Engineer: A tyrosine on one strand of the target sits among several heavy-chain side chains of our antibody Fv. The target is a DUF3060 domain-containing protein from Mycobacterium, possibly just one domain of it.

The target sequence is: MHWRAVAGSLATCVIAIAATPAAPAHAKNGDTHVIGQNTTQVVDCNDATLIVNGTGNYINALGNCWAVTVMGSGNTIIADSVTHDITVYGYDQTVFFHNGAPILWDRGRELGMVNRLQQVPA

The starting Fv is: VH: QVQLVQSGSEVKKPGASVKVSCKASGYTFTNYETSWVRQAPGQGLEWMGWILGSVGFAKYGNNLQGRVTVTTDTSTATAYMEVRSLTSDDTAVYYCARQGLSLSRGGIDVWGQGTLVTVSS VL: DVVMTQSPLSLPVTLGQPASISCRSSQSLVTSNGISLLNWFQQRPGQSPRRLIYKASERASGVPDRFSGSGSGTTFTLKISRVEAEDVGIYYCMQWLESPYTFGQGTKVEIK

In silico complex, binder last:
Amino acid sequence: MHWRAVAGSLATCVIAIAATPAAPAHAKNGDTHVIGQNTTQVVDCNDATLIVNGTGNYINALGNCWAVTVMGSGNTIIADSVTHDITVYGYDQTVFFHNGAPILWDRGRELGMVNRLQQVPA
Amino acid sequence: QVQLVQSGSEVKKPGASVKVSCKASGYTFTNYETSWVRQAPGQGLEWMGWILGSVGFAKYGNNLQGRVTVTTDTSTATAYMEVRSLTSDDTAVYYCARQGLSLSRGGIDVWGQGTLVTVSS
Amino acid sequence: DVVMTQSPLSLPVTLGQPASISCRSSQSLVTSNGISLLNWFQQRPGQSPRRLIYKASERASGVPDRFSGSGSGTTFTLKISRVEAEDVGIYYCMQWLESPYTFGQGTKVEIK
């Protein structure tokens, strides 16, 4: 339930002042860090870097990620769009992305580990 | 302020080992690689390997594999490099250097001050 | 291994004049999205290296705008538009596309 629900009561409360949201600071915000085990999350990348460190996490990365960096094992990231790079450390990592032409930098492969990084249809 | 401070110079005899420390400050150590680079007197730079401190993943350069071990201690934010079975050809300044995880950070960015290791009989 | 070749190896320059250093790689350094993984470092006398340029053309923070990098693929150039006394030192290119990461031999810049 979003700020839209309070538009009709704008004249009656302080929500009118707070209901005019500033542009999100997401484009100037730092990166999103996900640390966990076997979690499922939805994150908004908001043109920043998604950094995942853990085991068995499943993440829907919405919007455009500048970059996606994944450490650990068994993580799955489904990204709407990635601009610059996808970088993975470890093994059994899956990063699927729908849009973009990121550099795919598999540091696990340098160590003989297996990961899956590819563009997939939306 | 991002900083890498290395242990002091060392003089070793052939056949000995040396272990150089590299203490990081001003950043989250476990979110960066540490690379090691050496420079023999009057010579260029040679990359020796990288380590990611959070998980201990390491990759070594081709000519140094087998004699070099890199490690980290995340509780002290310190990287270590050990060279075994030293010869006079190992006389060099040894640098640690930080590298960001995303390619957009541009690779190696901050260097330690260097550690001179002299191997002489 | 990717071989990096710098030219010239010694570059005496007059203060205030431009300087140009070239670097060639034995194979393309370009990624699938067109970015070249080639960095330039400066090593002043008695100091550790300092990053000047990354990804062939991006100037690192705090580096004066008289330094610029150009090139793509296998051929790269570092330019100093007006050499100052503090620019004396050895300049290295480095590729980081493929392990092992490799450096050029270095170019010594000195005031004549």

Analyst: That tyrosine is Y89. All the structures and binding outcomes here are computational estimates, and none has been measured. Numbering runs sequentially along each chain, not by an antibody scheme. Binder residues carry HC or LC, for heavy or light chain, and unmarked residues are the target's. The baseline is the best design so far.

Engineer: Take E to Y at position 33 of the HC, in CDR-H1. The glutamate packs against Y89, hydrogen-bonds to it and forms a salt bridge with R107. Is predicted binding preserved, improved or reduced?

Analyst: Reduced, by a large margin. The mutant has no reliable modelled pose, so its contacts are unknown. A bulky ring may simply not fit beside Y89 and R107.

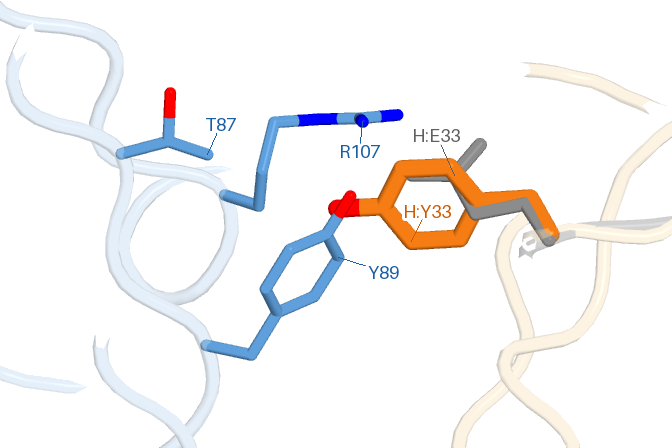
HC E to Y at position 33, laid onto the earlier pose near T87, Y89 and R107, with the old side chain gray, the new one orange and target residues blue. Each close-up shows one of several predicted models, with close polar atoms joined by dashes; the text goes by what most predictions agree on, which may be fewer bonds.

Engineer: HC L52, in CDR-H2, rests against M71 and Y89. True or false: L to H at position 52 changes predicted binding very little.

Analyst: False; it deteriorates sharply, again with no trustworthy pose. A plausible reading is that the methionine and tyrosine make a greasy patch that suits leucine better than a polar imidazole.

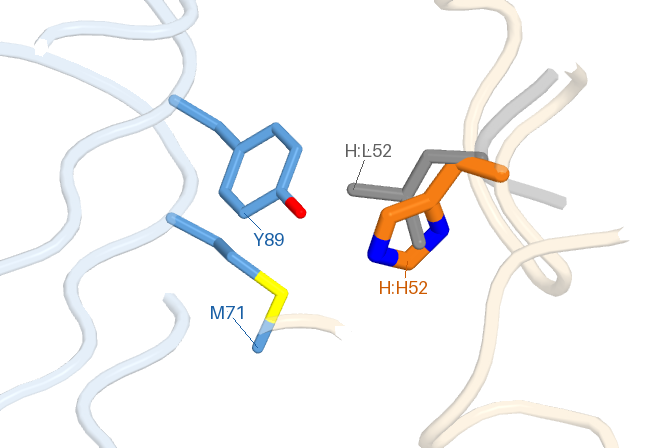
HC L to H at position 52, with the target's M71 and Y89.

Engineer: HC N31, in CDR-H1, only grazes the target's H33. What happens if we go with N to D at position 31?

Analyst: Nothing really; predicted binding is roughly unchanged. Aspartate grazes the same histidine, probably too lightly for the new charge to matter. The starting design remains the baseline.

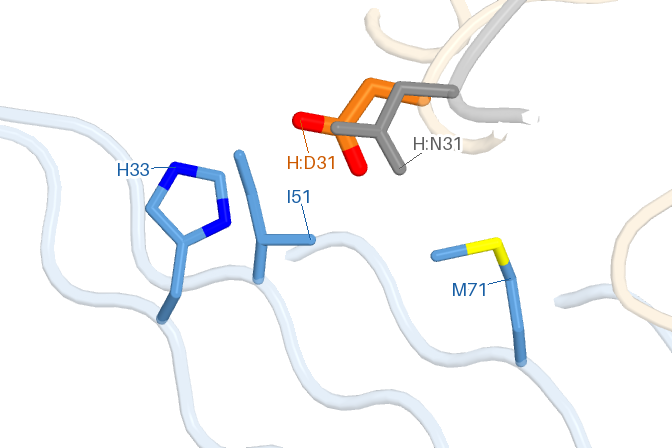
HC N to D at position 31, with the target's H33, I51 and M71.

Engineer: In CDR-H2, HC V55 has no steady contact, while HC F57 lies against Y89, G90, L111 and M113. True or false: V to I at position 55 together with F to M at position 57 would boost predicted affinity.

Analyst: True, it goes up, and this mutant becomes the baseline. HC I55 reaches Y89, and HC M57 keeps Y89, L111 and M113 while giving up G90. A flexible methionine may settle into that hydrophobic surface better than a rigid ring, but the changes arrive together, so neither gets the credit alone.

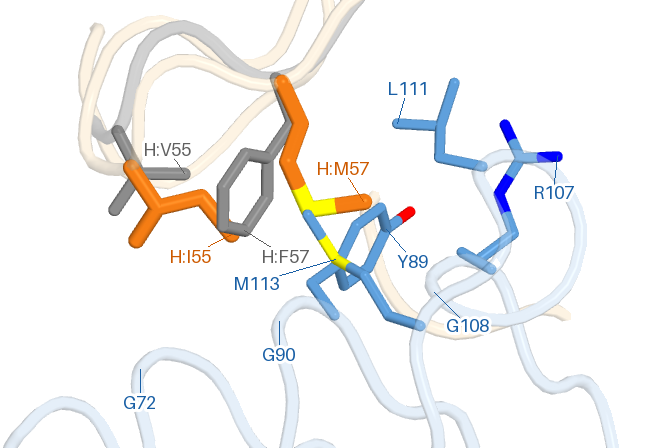
HC V to I at position 55 and F to M at position 57, with target residues including Y89, G90, L111 and M113.

Engineer: LC S99, in CDR-L3, just brushes E110. Is predicted binding preserved, improved or reduced following S to T at position 99?

Analyst: Preserved. Threonine makes the same glancing contact, so its extra methyl seems to find little to do at this edge. The baseline keeps serine.

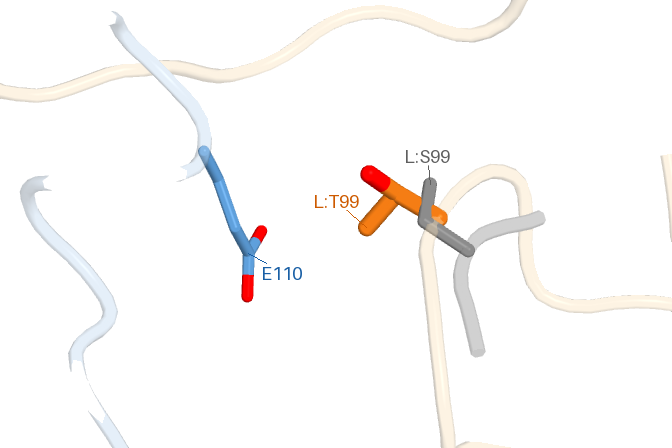
LC S to T at position 99, with the target's E110.

Engineer: LC N33, in CDR-L1, hydrogen-bonds to the backbone of H84 and A101 and packs against I103. True or false: N to F at position 33 makes very little difference to predicted binding.

Analyst: False; it deteriorates greatly. The ring packs against A101 and I103, and elsewhere HC I55 picks up M71, but the backbone hydrogen bonds are gone. Added packing apparently cannot compensate for leaving those polar groups without their partner.

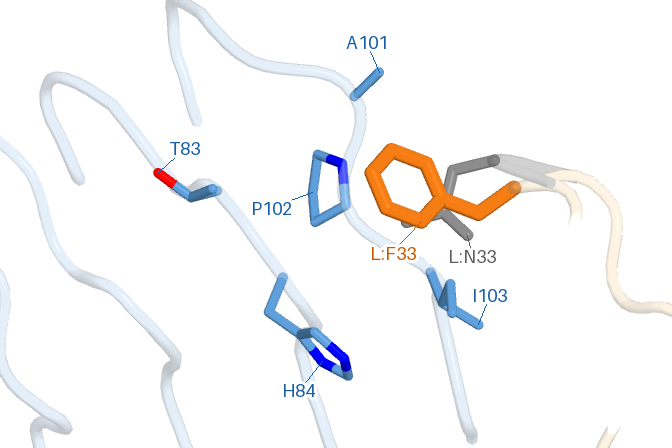
LC N to F at position 33, with target residues including H84, A101 and I103.

Engineer: Back to HC E33, which engages Y89 and pairs with R107. What happens with E to Q at position 33?

Analyst: Predicted binding stays about level, so the baseline keeps glutamate. Glutamine retains the packing and hydrogen bond with Y89 but loses the salt bridge. HC M57 trades M113 for R107, and HC S102 and HC L103 lose their hydrogen bonds to D85. Set beside the tyrosine mutant, this suggests that shape and the bond to Y89 matter more here than charge.

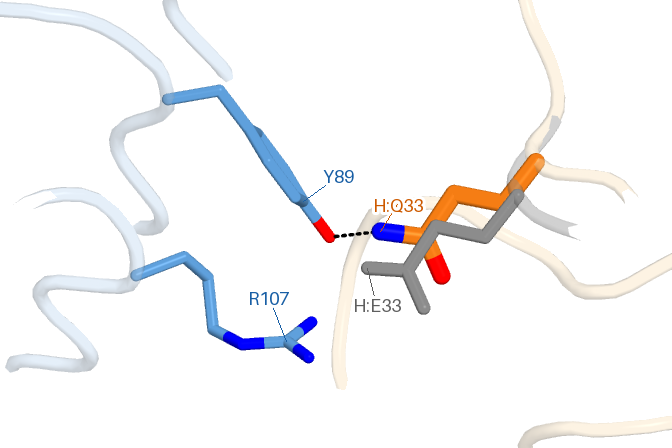
HC E to Q at position 33, with the target's Y89 and R107.

Engineer: HC S102, in CDR-H3, hydrogen-bonds to D85. True or false: S to T at position 102 would raise predicted affinity.

Analyst: False; it goes down, and serine stays. Threonine packs against A67 and T69 but makes no hydrogen bond to D85. In this baseline, the branched side chain may sit with its hydroxyl poorly placed for a partner.

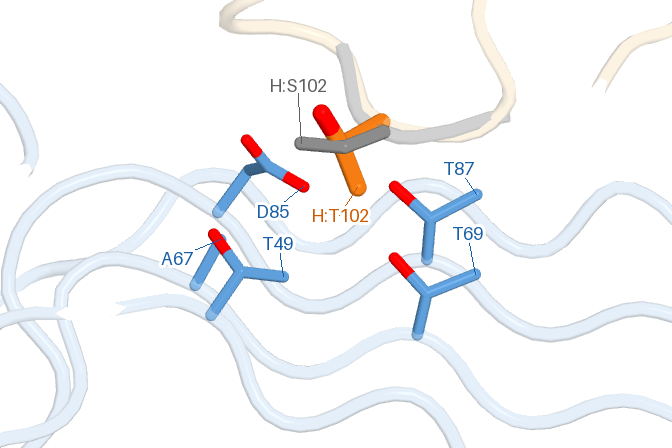
HC S to T at position 102, with target residues including A67, T69 and D85.

Engineer: HC W50, in CDR-H2, packs against Y89 and R107. Is predicted binding preserved, improved or reduced following W to Y at position 50?

Analyst: Reduced. Tyrosine packs against R107 and hydrogen-bonds to it, but no longer covers Y89. HC M57 gains contact with R107, while HC K59 loses its hydrogen bond to the E110 backbone and HC S102 loses its bond to D85. The broader indole is probably needed to span Y89 and R107.

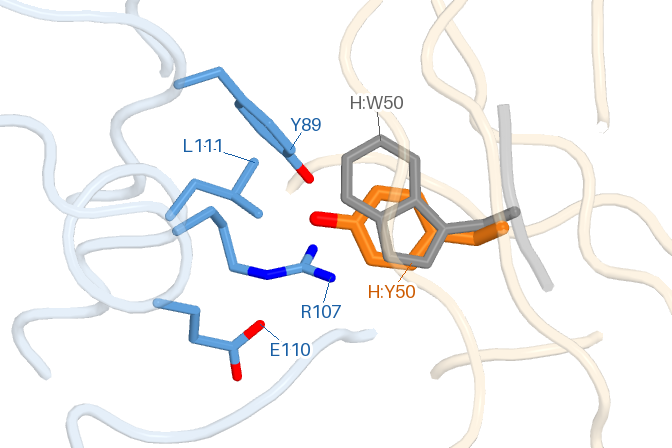
HC W to Y at position 50, with the target's Y89, R107, E110 and L111.

Engineer: LC S32, in CDR-L1, skims P102, and LC W96, in CDR-L3, packs against W105. True or false: S to I at position 32 plus W to M at position 96 changes predicted binding very little.

Analyst: False; it deteriorates, and neither change is kept. LC I32 still only skims P102, and LC M96 hardly reaches W105. CDR-H3 also rearranges its contacts: HC L103 leaves D85 and I103 for R107, HC T-shaped packing aside, HC S102 hydrogen-bonds to T87, and HC R105 meets W66. Losing the contact between the tryptophans is a plausible cause, though the changes are not separated.

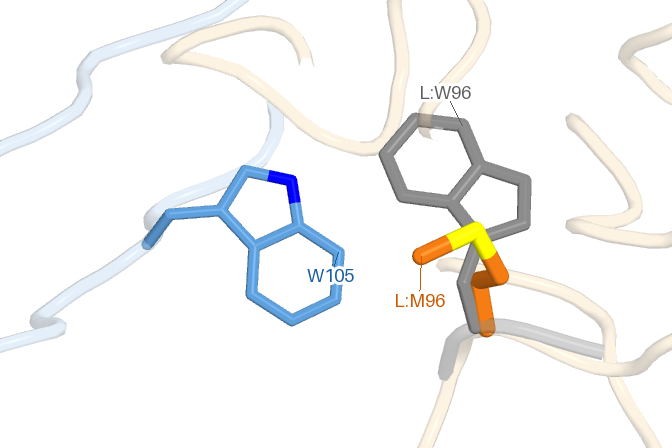
LC W to M at position 96, with the target's W105.

Engineer: HC G100, in CDR-H3, has no steady contact with the target. What happens if we go with G to P at position 100?

Analyst: Predicted binding improves, and proline joins HC I55 and HC M57 in the baseline. It makes no steady contact either, so contacts do not explain the gain. Proline restricts the backbone far more than glycine does, and may hold the loop nearer its bound shape.

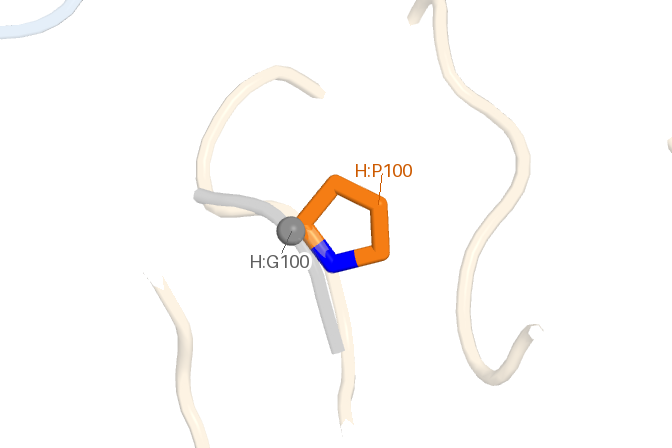
HC G to P at position 100, with no target residue close enough to be drawn.

Engineer: HC I55 packs against Y89. True or false: I to V at position 55, restoring the original residue, would boost predicted affinity.

Analyst: True, it rises, and valine returns to the baseline. It only lightly touches M71, G72 and Y89, so the contacts offer no clear reason. With HC P100 present, isoleucine is the poorer choice. That hints that HC M57 drove the earlier paired gain, though that change is never tried alone.

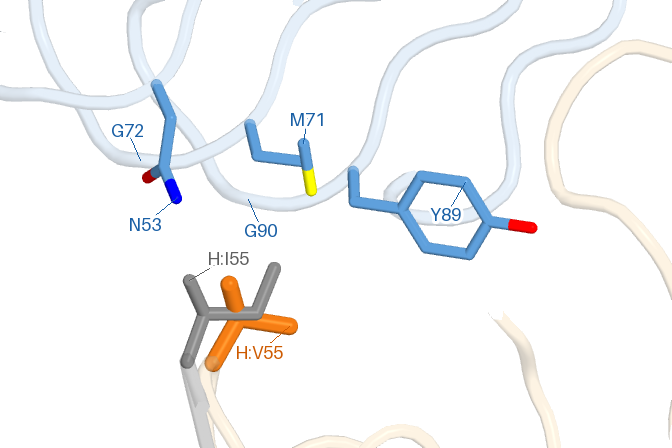
HC I to V at position 55, with target residues including M71, G72 and Y89.

Engineer: Consider LC N33 again, bonded to the backbone of H84 and A101 and resting on I103. Is predicted binding preserved, improved or reduced following N to T at position 33?

Analyst: Reduced, so asparagine stays. Threonine keeps the I103 contact but, like phenylalanine, loses the backbone hydrogen bonds. Being small and polar seems insufficient; the site probably needs the reach and geometry of the amide.

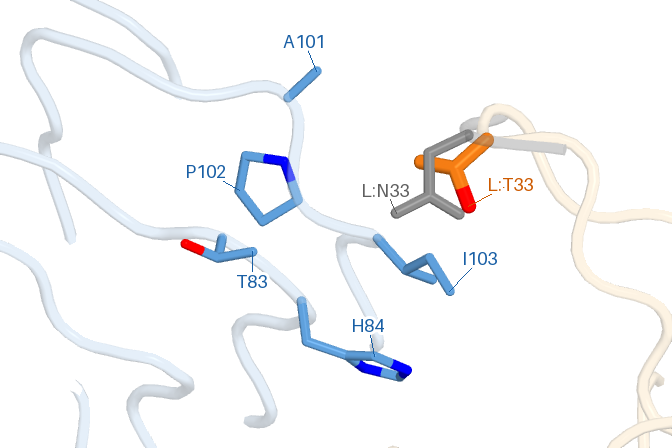
LC N to T at position 33, with target residues including H84, A101 and I103.

Engineer: HC S102 still hydrogen-bonds to D85. True or false: on the current baseline, S to T at position 102 changes predicted binding very little.

Analyst: False; it improves, and threonine is carried forward. This time it hydrogen-bonds to T69, while HC L101 loses its packing there. The same change hurt before HC P100 and HC V55 were in place. Perhaps the neighbouring proline positions the loop so that the hydroxyl finds a partner, but the two background changes cannot be disentangled.

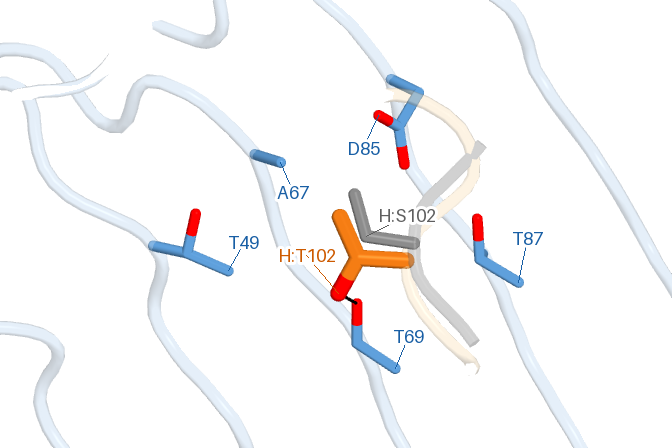
HC S to T at position 102, with target residues including T69, D85 and T87.

Engineer: Which design comes out best overall?

Analyst: That last mutant, with a confidently modelled interface and predicted binding far better than at the start. It carries F to M at position 57, G to P at position 100 and S to T at position 102, all in the HC.

Its sequence is: VH: QVQLVQSGSEVKKPGASVKVSCKASGYTFTNYETSWVRQAPGQGLEWMGWILGSVGMAKYGNNLQGRVTVTTDTSTATAYMEVRSLTSDDTAVYYCARQPLTLSRGGIDVWGQGTLVTVSS VL: DVVMTQSPLSLPVTLGQPASISCRSSQSLVTSNGISLLNWFQQRPGQSPRRLIYKASERASGVPDRFSGSGSGTTFTLKISRVEAEDVGIYYCMQWLESPYTFGQGTKVEIK

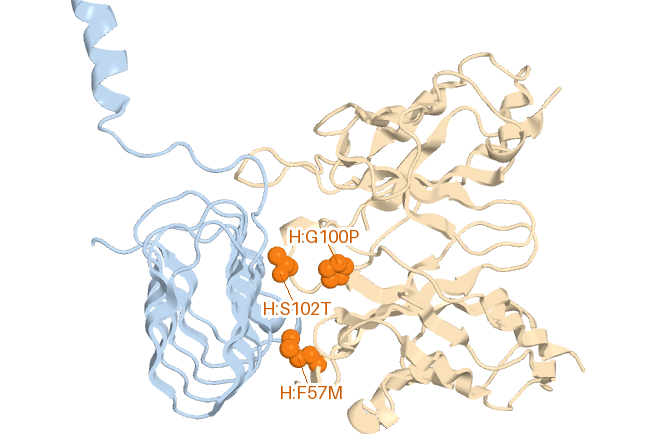
The whole final complex, with the target pale blue, the binder pale orange and side chains that differ from the start as orange spheres.

Engineer: So what does this target want from a binder?

Analyst: The predictions favor close packing around Y89: a broad aromatic at HC 50 that also covers R107, leucines at HC 52 and HC 101 beside M71, and glutamate or glutamine at HC 33 for the hydrogen bond. The best design extends this cover to L111 and M113 with methionine at HC 57, and keeps the smaller valine at HC 55.

In CDR-H3, they favor proline at HC 100 and, in that setting, threonine at HC 102 bonded to T69, while HC L103 and HC S104 engage D85, W105 and W66. On the LC, they favor asparagine at 33 for the target backbone near H84, and probably tryptophan at 96 against W105.

They disfavor a bulky ring at HC 33, histidine at HC 52, a smaller aromatic at HC 50 and losing the amide at LC 33. Conservative changes at the fringe, HC 31 and LC 99, make little predicted difference.